Side-chain swaps in a minibinder against a GlnB-like protein

The target is nitrogen fixation nifHD2 region GlnB-like protein 1 from Methanosarcina barkeri.

Target sequence: MKMVRAILRPEWTEEVTDGLAEAGYYSLTKINVFGRGKQKGITVGDVHYDELAKTMIMMAVEDEAVDKVIKIISGKAYTGNMGDGKIFVNTIEAAYTISSGEKGL

Starting minibinder sequence: GIEDYLLTVTVKPEDDKGNYRIDFDVENKKKPSEFEPDYYAVQGMINGIVFVLVFAEDEDTGQEVLFDVLVNTKTLTAETINAFILQ

Structure prediction before any mutation:
Amino acid sequence: MKMVRAILRPEWTEEVTDGLAEAGYYSLTKINVFGRGKQKGITVGDVHYDELAKTMIMMAVEDEAVDKVIKIISGKAYTGNMGDGKIFVNTIEAAYTISSGEKGL
Amino acid sequence: GIEDYLLTVTVKPEDDKGNYRIDFDVENKKKPSEFEPDYYAVQGMINGIVFVLVFAEDEDTGQEVLFDVLVNTKTLTAETINAFILQ
């Protein structure tokens, strides 16, 4: 199992999620995040974060689905310009469905 | 592997308006150089807790590393929850 975390331009998020749904990938979480280029640190607090906000899509997928999911996200989010985003993939040790108590996805 | 990398997190008040400065330094323990990461914060400052996704590339080796960091602004502390070598 892998976690896929895609950080995208907000204006492309719906086209990405529609493409994933068309391919049968409905289960995802969207999170508003604050992205920065190469810098030492950040400032956080109760004041406004800037209008350069991004959307992160988080999905848990089987290992076999990772390449297909990446291809859909990249294909829908591509402009060829700086700031198109980044996709991070990492291992999930375990997942449990609360309603069923079943282990796995 | 990921054990060769050290993330140092420093948390301090930035002003008297509830803002905090969080500094990140990534180091390869086998090389005496630090490099600056990219930062992506997950929204969720609840009771002074912030989740931060920290991405960095070791410019000397090309290795990409990812940290999930929990920042406690009440105690001015941080904990690395997860650390990964990316491929």

All structures and outcomes described here are computed predictions, not measurements.

The first variant carries Y39I in the binder's third strand, where Y39 pairs with the backbone of target R36, lies against R36, Q39, G41 and I42, and hydrogen-bonds to the G41 backbone. Modelled binding drops, so the starting design remains the reference, the best design so far. Isoleucine retains only the R36 pairing and the I42 contact, suggesting that it fills this site less well.

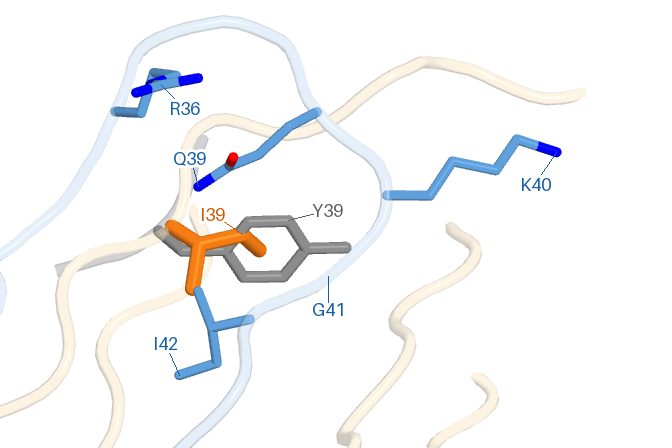
Y39I beside target R36 and Q39 to I42, with the old side chain gray, the new one orange and target residues blue. Only one of the repeated predictions is pictured each time, with dashes for its possible hydrogen bonds; the text goes by what most predictions agree on, which may be fewer bonds.

In the second strand, R21W replaces an arginine that rests on target G41 and I42. The binder is predicted to gain affinity, and this variant becomes the reference. Tryptophan touches the same two residues, perhaps covering them more fully, while binder N19 gains hydrogen bonds to the backbone of target D46 and V47.

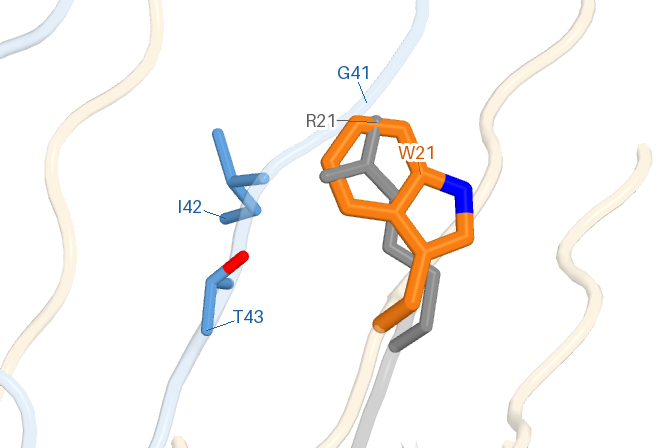
R21W beside target G41, I42 and T43.

The next variant combines W21R, Y39I and F55H. Binder W21 touches target G41 and I42, F55 touches K86 and F88, and Y39 now lies against I7, G35, R36, K86 and F88. In the model, the variant holds the target less firmly and is set aside. R21 approaches the like charge of target R36, I39 moves to G41 and I42, and H55 keeps only F88. Any of these could contribute.

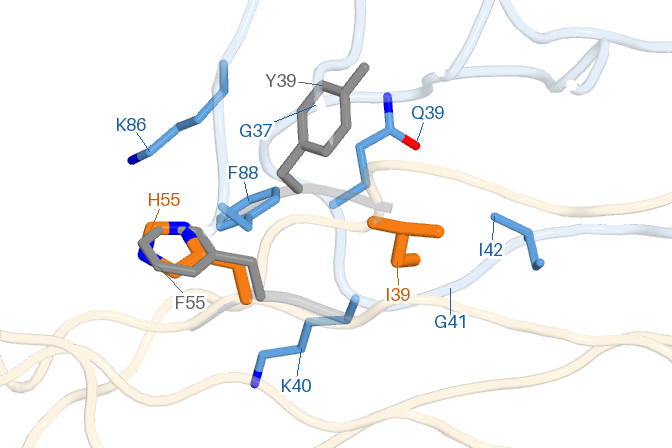
Y39I and F55H with target G37, Q39 to I42, K86 and F88.

N19V, W21S, V42Y and F84S come together. The original residues meet, respectively, target D46 and V47, G41 and I42, the F34 backbone, and N90. Predicted binding holds about steady, and the reference stays. Y42 adds packing against target F34, I42 and V44, V19 touches G45, and both serines make only glancing contact, so gains may offset losses.

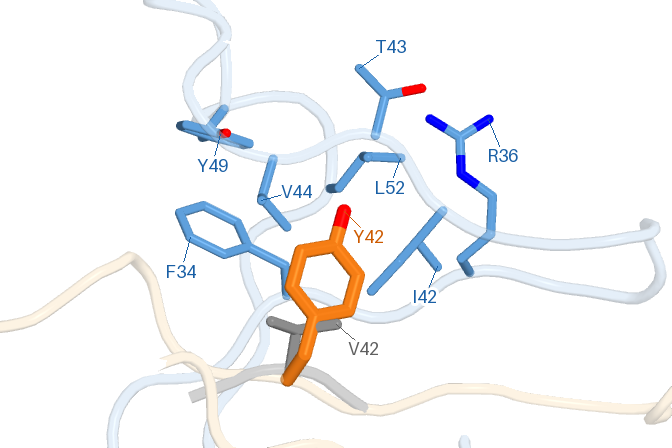
V42Y among target residues including F34, R36, I42 and V44.

L66W enlarges a fifth-strand leucine that sits against target F88. The binder shows a large computed loss of affinity, and leucine is kept. The model cannot place this variant on the target reliably, so crowding by the bulky indole is only a plausible guess.

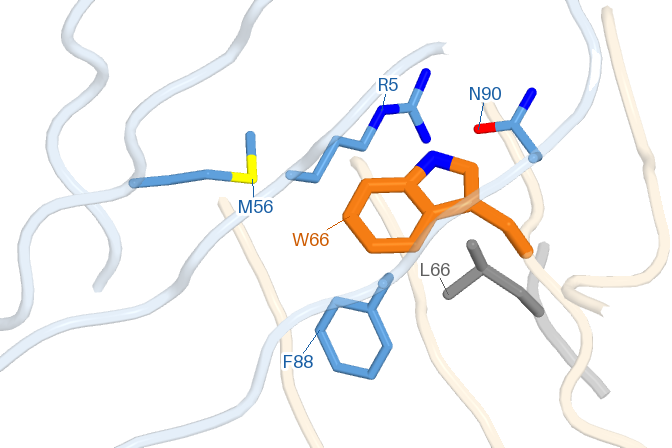
L66W with target R5, M56, F88 and N90.

D25W replaces a second-strand aspartate that forms a salt bridge with target K40. By the prediction, the binder probably holds less firmly, and the swap is dropped. Tryptophan lies against K40 but cannot complement its charge, and binder F24 loses its backbone pairing with that lysine. Either change could account for a loss.

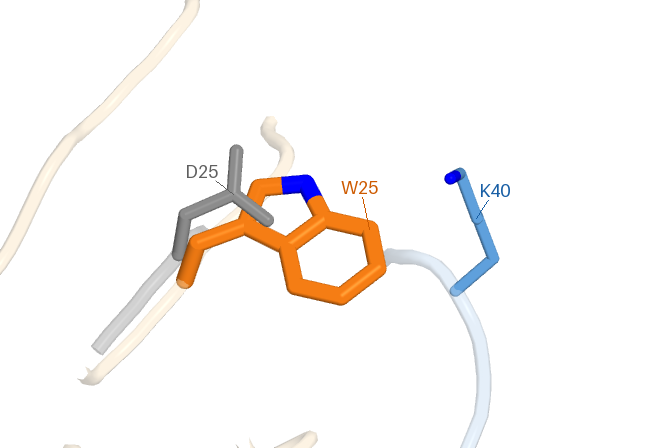
D25W beside target K40.

Another variant joins N19R, V42E and F51W. Binder N19 bonds to the backbone of target D46 and V47, V42 pairs with F34, and F51, in the fourth strand, grazes R5. Modelled binding rises sharply, and all three swaps enter the reference. R19 lies on target T43 and V47, E42 adds packing and a salt bridge to R36, and W51 reaches I31 and M56. Charge pairing and added hydrophobic burial could both help, but their shares cannot be separated.

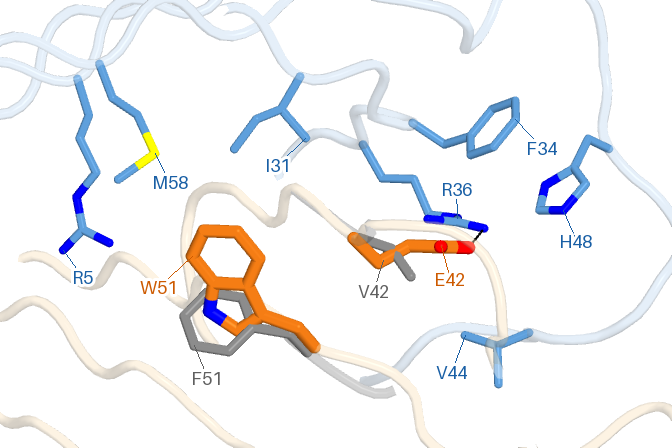
V42E and F51W with target residues including R5, I31, F34, R36 and V44.

W21R alone now removes the tryptophan lying over target G41 and I42. A large loss of affinity is predicted, so W21 stays. Arginine touches the same pair, but binder F24 loses target I42, E36 loses K38 and Q39, and the third strand forms new backbone bonds. The cost may lie in this wider rearrangement.

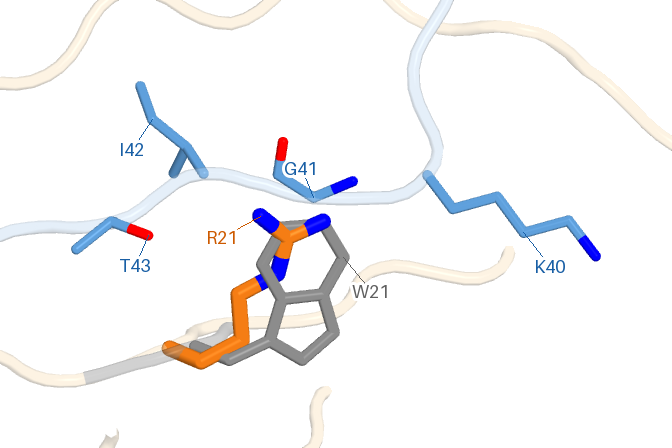
W21R beside target K40, G41, I42 and T43.

F24Q, E36T, Y40T and A41F alter the second and third strands. Binder F24 meets target K40 and I42, E36 lies along K38 to K40, Y40 contacts R36, Q39, K40 and I42, and A41 touches V33. The modelled hold is far weaker, and the reference stands. F41 reaches target I7, G35 and F88, but Q24 loses its backbone pairing, T36 has no lasting contact, and T40 keeps only R36 and I42. The combined losses along target K38 to K40 may outweigh the new packing.

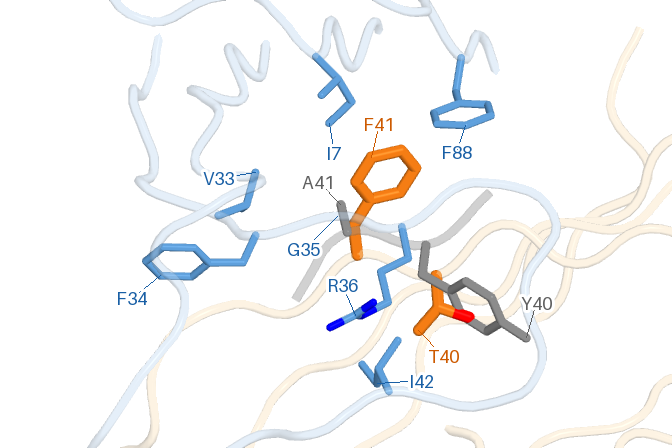
Y40T and A41F with target I7, V33 to R36, I42 and F88.

W21R is next paired with P37L and F55H. Binder W21 covers target G41 and I42, P37 brushes K38 and Q39, and F55 rests on F88. Predicted binding falls, and none is retained. L37 bonds to the backbone of target K38 and H55 touches K86 and F88, but binder R21 and F24 both lose I42, which may explain the decline.

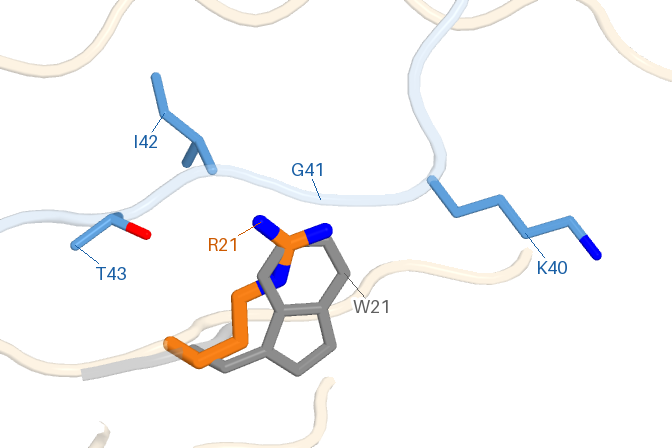
W21R with target residues K40 through T43.

The following variant carries K12E, P37L and Y39I. Binder K12 has no persistent target contact, P37 skims target K38 and Q39, and Y39 lies against I7, R36, K86 and F88. The binder is expected to lose affinity, leaving the reference unchanged. L37 and I39 pair with the backbone of target K38, Q39 and R36, while E12 remains unengaged. Binder F24 and E36 lose packing, but the contacts do not clearly explain the net result.

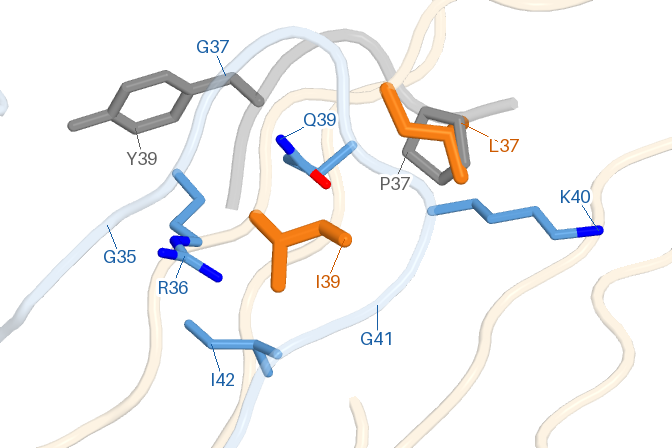
Y39I and P37L beside target G35 to G37 and Q39 to I42.

W21R, P37L, Y39I and F55H are then combined. The old residues meet target G41 and I42 through W21, K38 and Q39 lightly through P37, I7, R36, K86 and F88 through Y39, and F88 through F55. The binder is predicted to hold more firmly, and all four swaps pass into the reference. L37 pairs with the backbone of target K38 and Q39, I39 pairs with R36 and lies along K40 to I42, and binder D38 gains a salt bridge to K86. R21 and H55 keep their predecessors' partners, although R21 nears the positive target R36.

Only Y39I separates this variant from the weaker W21R, P37L and F55H combination, so it helps here despite hurting the starting design. The third strand seems to shift register, with position 39 replacing 40 opposite target R36. Leucine at 37 may assist because, unlike proline, it has a backbone NH to donate. Similar contacts arose in the weaker K12E, P37L and Y39I variant, however, so they are not the whole explanation.

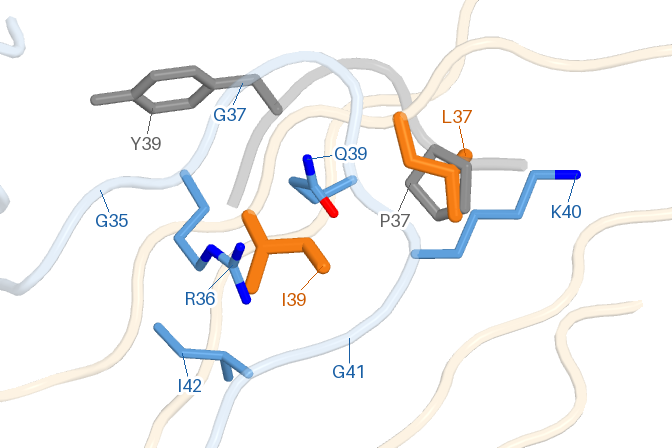
Y39I and P37L with target residues including R36, Q39, K40 and I42.

R21K, I22L and W51E follow. Binder R21 touches target G41 and I42, I22 pairs with I42 and touches V44, and W51 covers I31 and M56. Computed binding is about level, and the reference is kept. K21 and L22 both lie against target I42, E51 makes no stable contact, and binder E42 reaches I31. Either W51 is dispensable here or the other changes compensate.

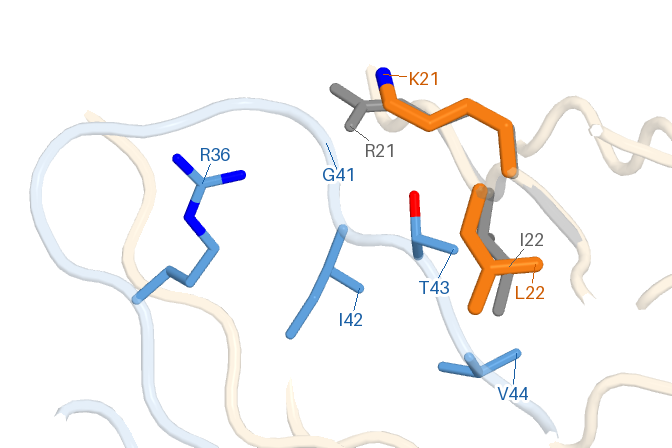
I22L and R21K beside target R36 and G41 to V44.

The next swaps are D23W, F24E, W51K and D68Q. Binder D23 grazes target K40 and G41, F24 pairs with K40, W51 meets I31 and M56, and D68 forms a salt bridge with R5. Predicted affinity falls far below the reference, and the variant is discarded. No dependable bound arrangement emerges. Losing the R5 charge partner and two existing aromatic side chains may matter, but no single swap can be blamed.

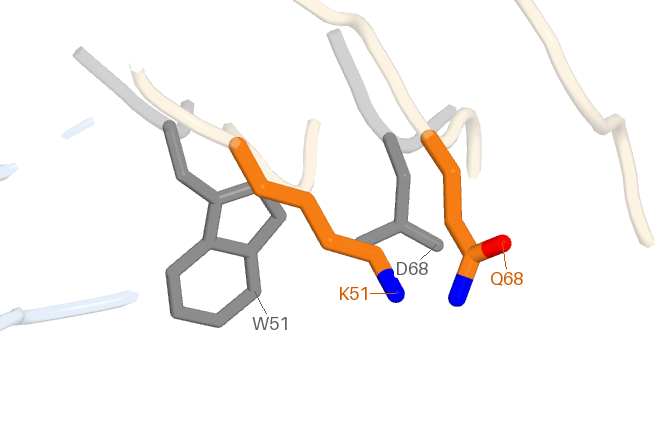
W51K and D68Q, with the old binder overlaid on the new pose and no target residue near enough to draw.

Y20W changes a second-strand residue whose backbone pairs with target V44. The modelled hold is slightly weaker, so tyrosine stays. Tryptophan preserves the pairing and adds contact with V44 and G45, while contacts shift around binder D38, A41 and Q43. These changes offer no clear cause for the small loss.

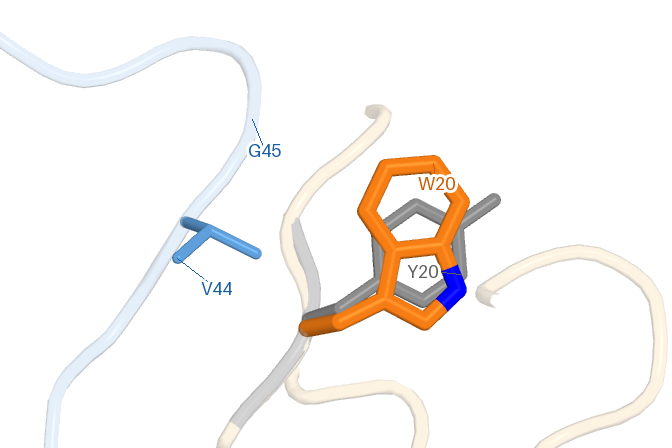
Y20W beside target V44 and G45.

I39W, A41L and Q43I alter the third strand and the loop after it. The old residues pair with the backbone of target R36, F34 and N32, respectively, and I39 and A41 also touch I42. Binding drops steeply in the model, and the reference stands. All three pairings survive, but L41 loses target I42, and binder E14 and R19 lose T43. The added bulk may displace this stretch of the target.

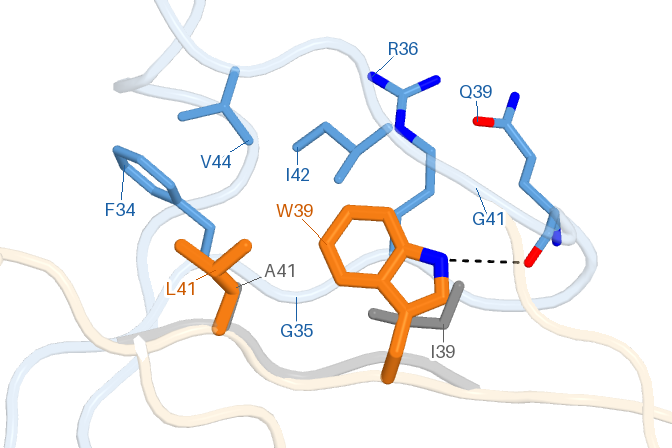
I39W and A41L with target F34 to R36, Q39, G41, I42 and V44.

R21I replaces the arginine that lies on target G41 and I42, close to R36. The binder is predicted to lose affinity, and arginine is retained. Isoleucine only brushes target I42 and T43, and binder E14 loses its hydrogen bond to T43. Relieving the charge repulsion apparently does not make up for the lost contacts in this setting.

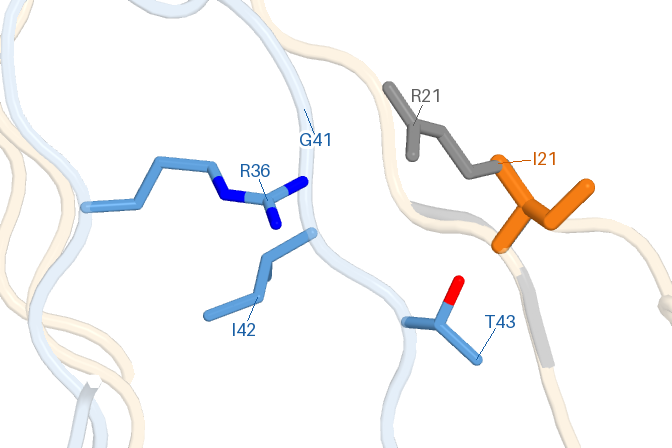
R21I beside target R36, G41, I42 and T43.

The best design overall is therefore the variant that introduced W21R, P37L, Y39I and F55H together. It differs from the start by N19R, P37L, Y39I, V42E, F51W and F55H, and has a confidently modelled interface and far better predicted binding.

Final sequence: GIEDYLLTVTVKPEDDKGRYRIDFDVENKKKPSEFELDIYAEQGMINGIVWVLVHAEDEDTGQEVLFDVLVNTKTLTAETINAFILQ

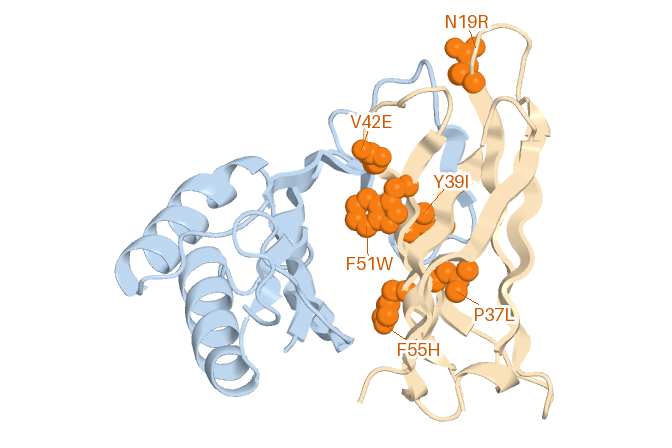
The final complex, with the target pale blue, the binder pale orange and side chains that differ from the start as orange spheres.

The predictions favor a binder that pairs backbone to backbone with the target between N32 and D46. Binder positions 18, 20, 22 and 24 meet target D46, V44, I42 and K40, while 37, 39, 41 and 43 meet K38 and Q39, R36, F34 and N32. Binder Y40, L53, H55 and L66 surround target F88 with rings and medium-sized hydrophobic groups, and the acidic D38 and D68 complement target K86 and R5.

Side-chain preferences depend on context. Aliphatic residues at binder 37 and 39 are favored together with R21 and H55, whereas tryptophan is preferred to arginine at 21 alongside P37 and Y39. R19, E42 and W51 are favored as a group, although W51 can be replaced in one combination. The models disfavor tryptophan at 66, probably at 25 and slightly at 20, as well as isoleucine at 21. They also argue against combinations that enlarge 39 and 41 together, strip contacts from target K38 to K40, or remove F24, W51 and D68 at once.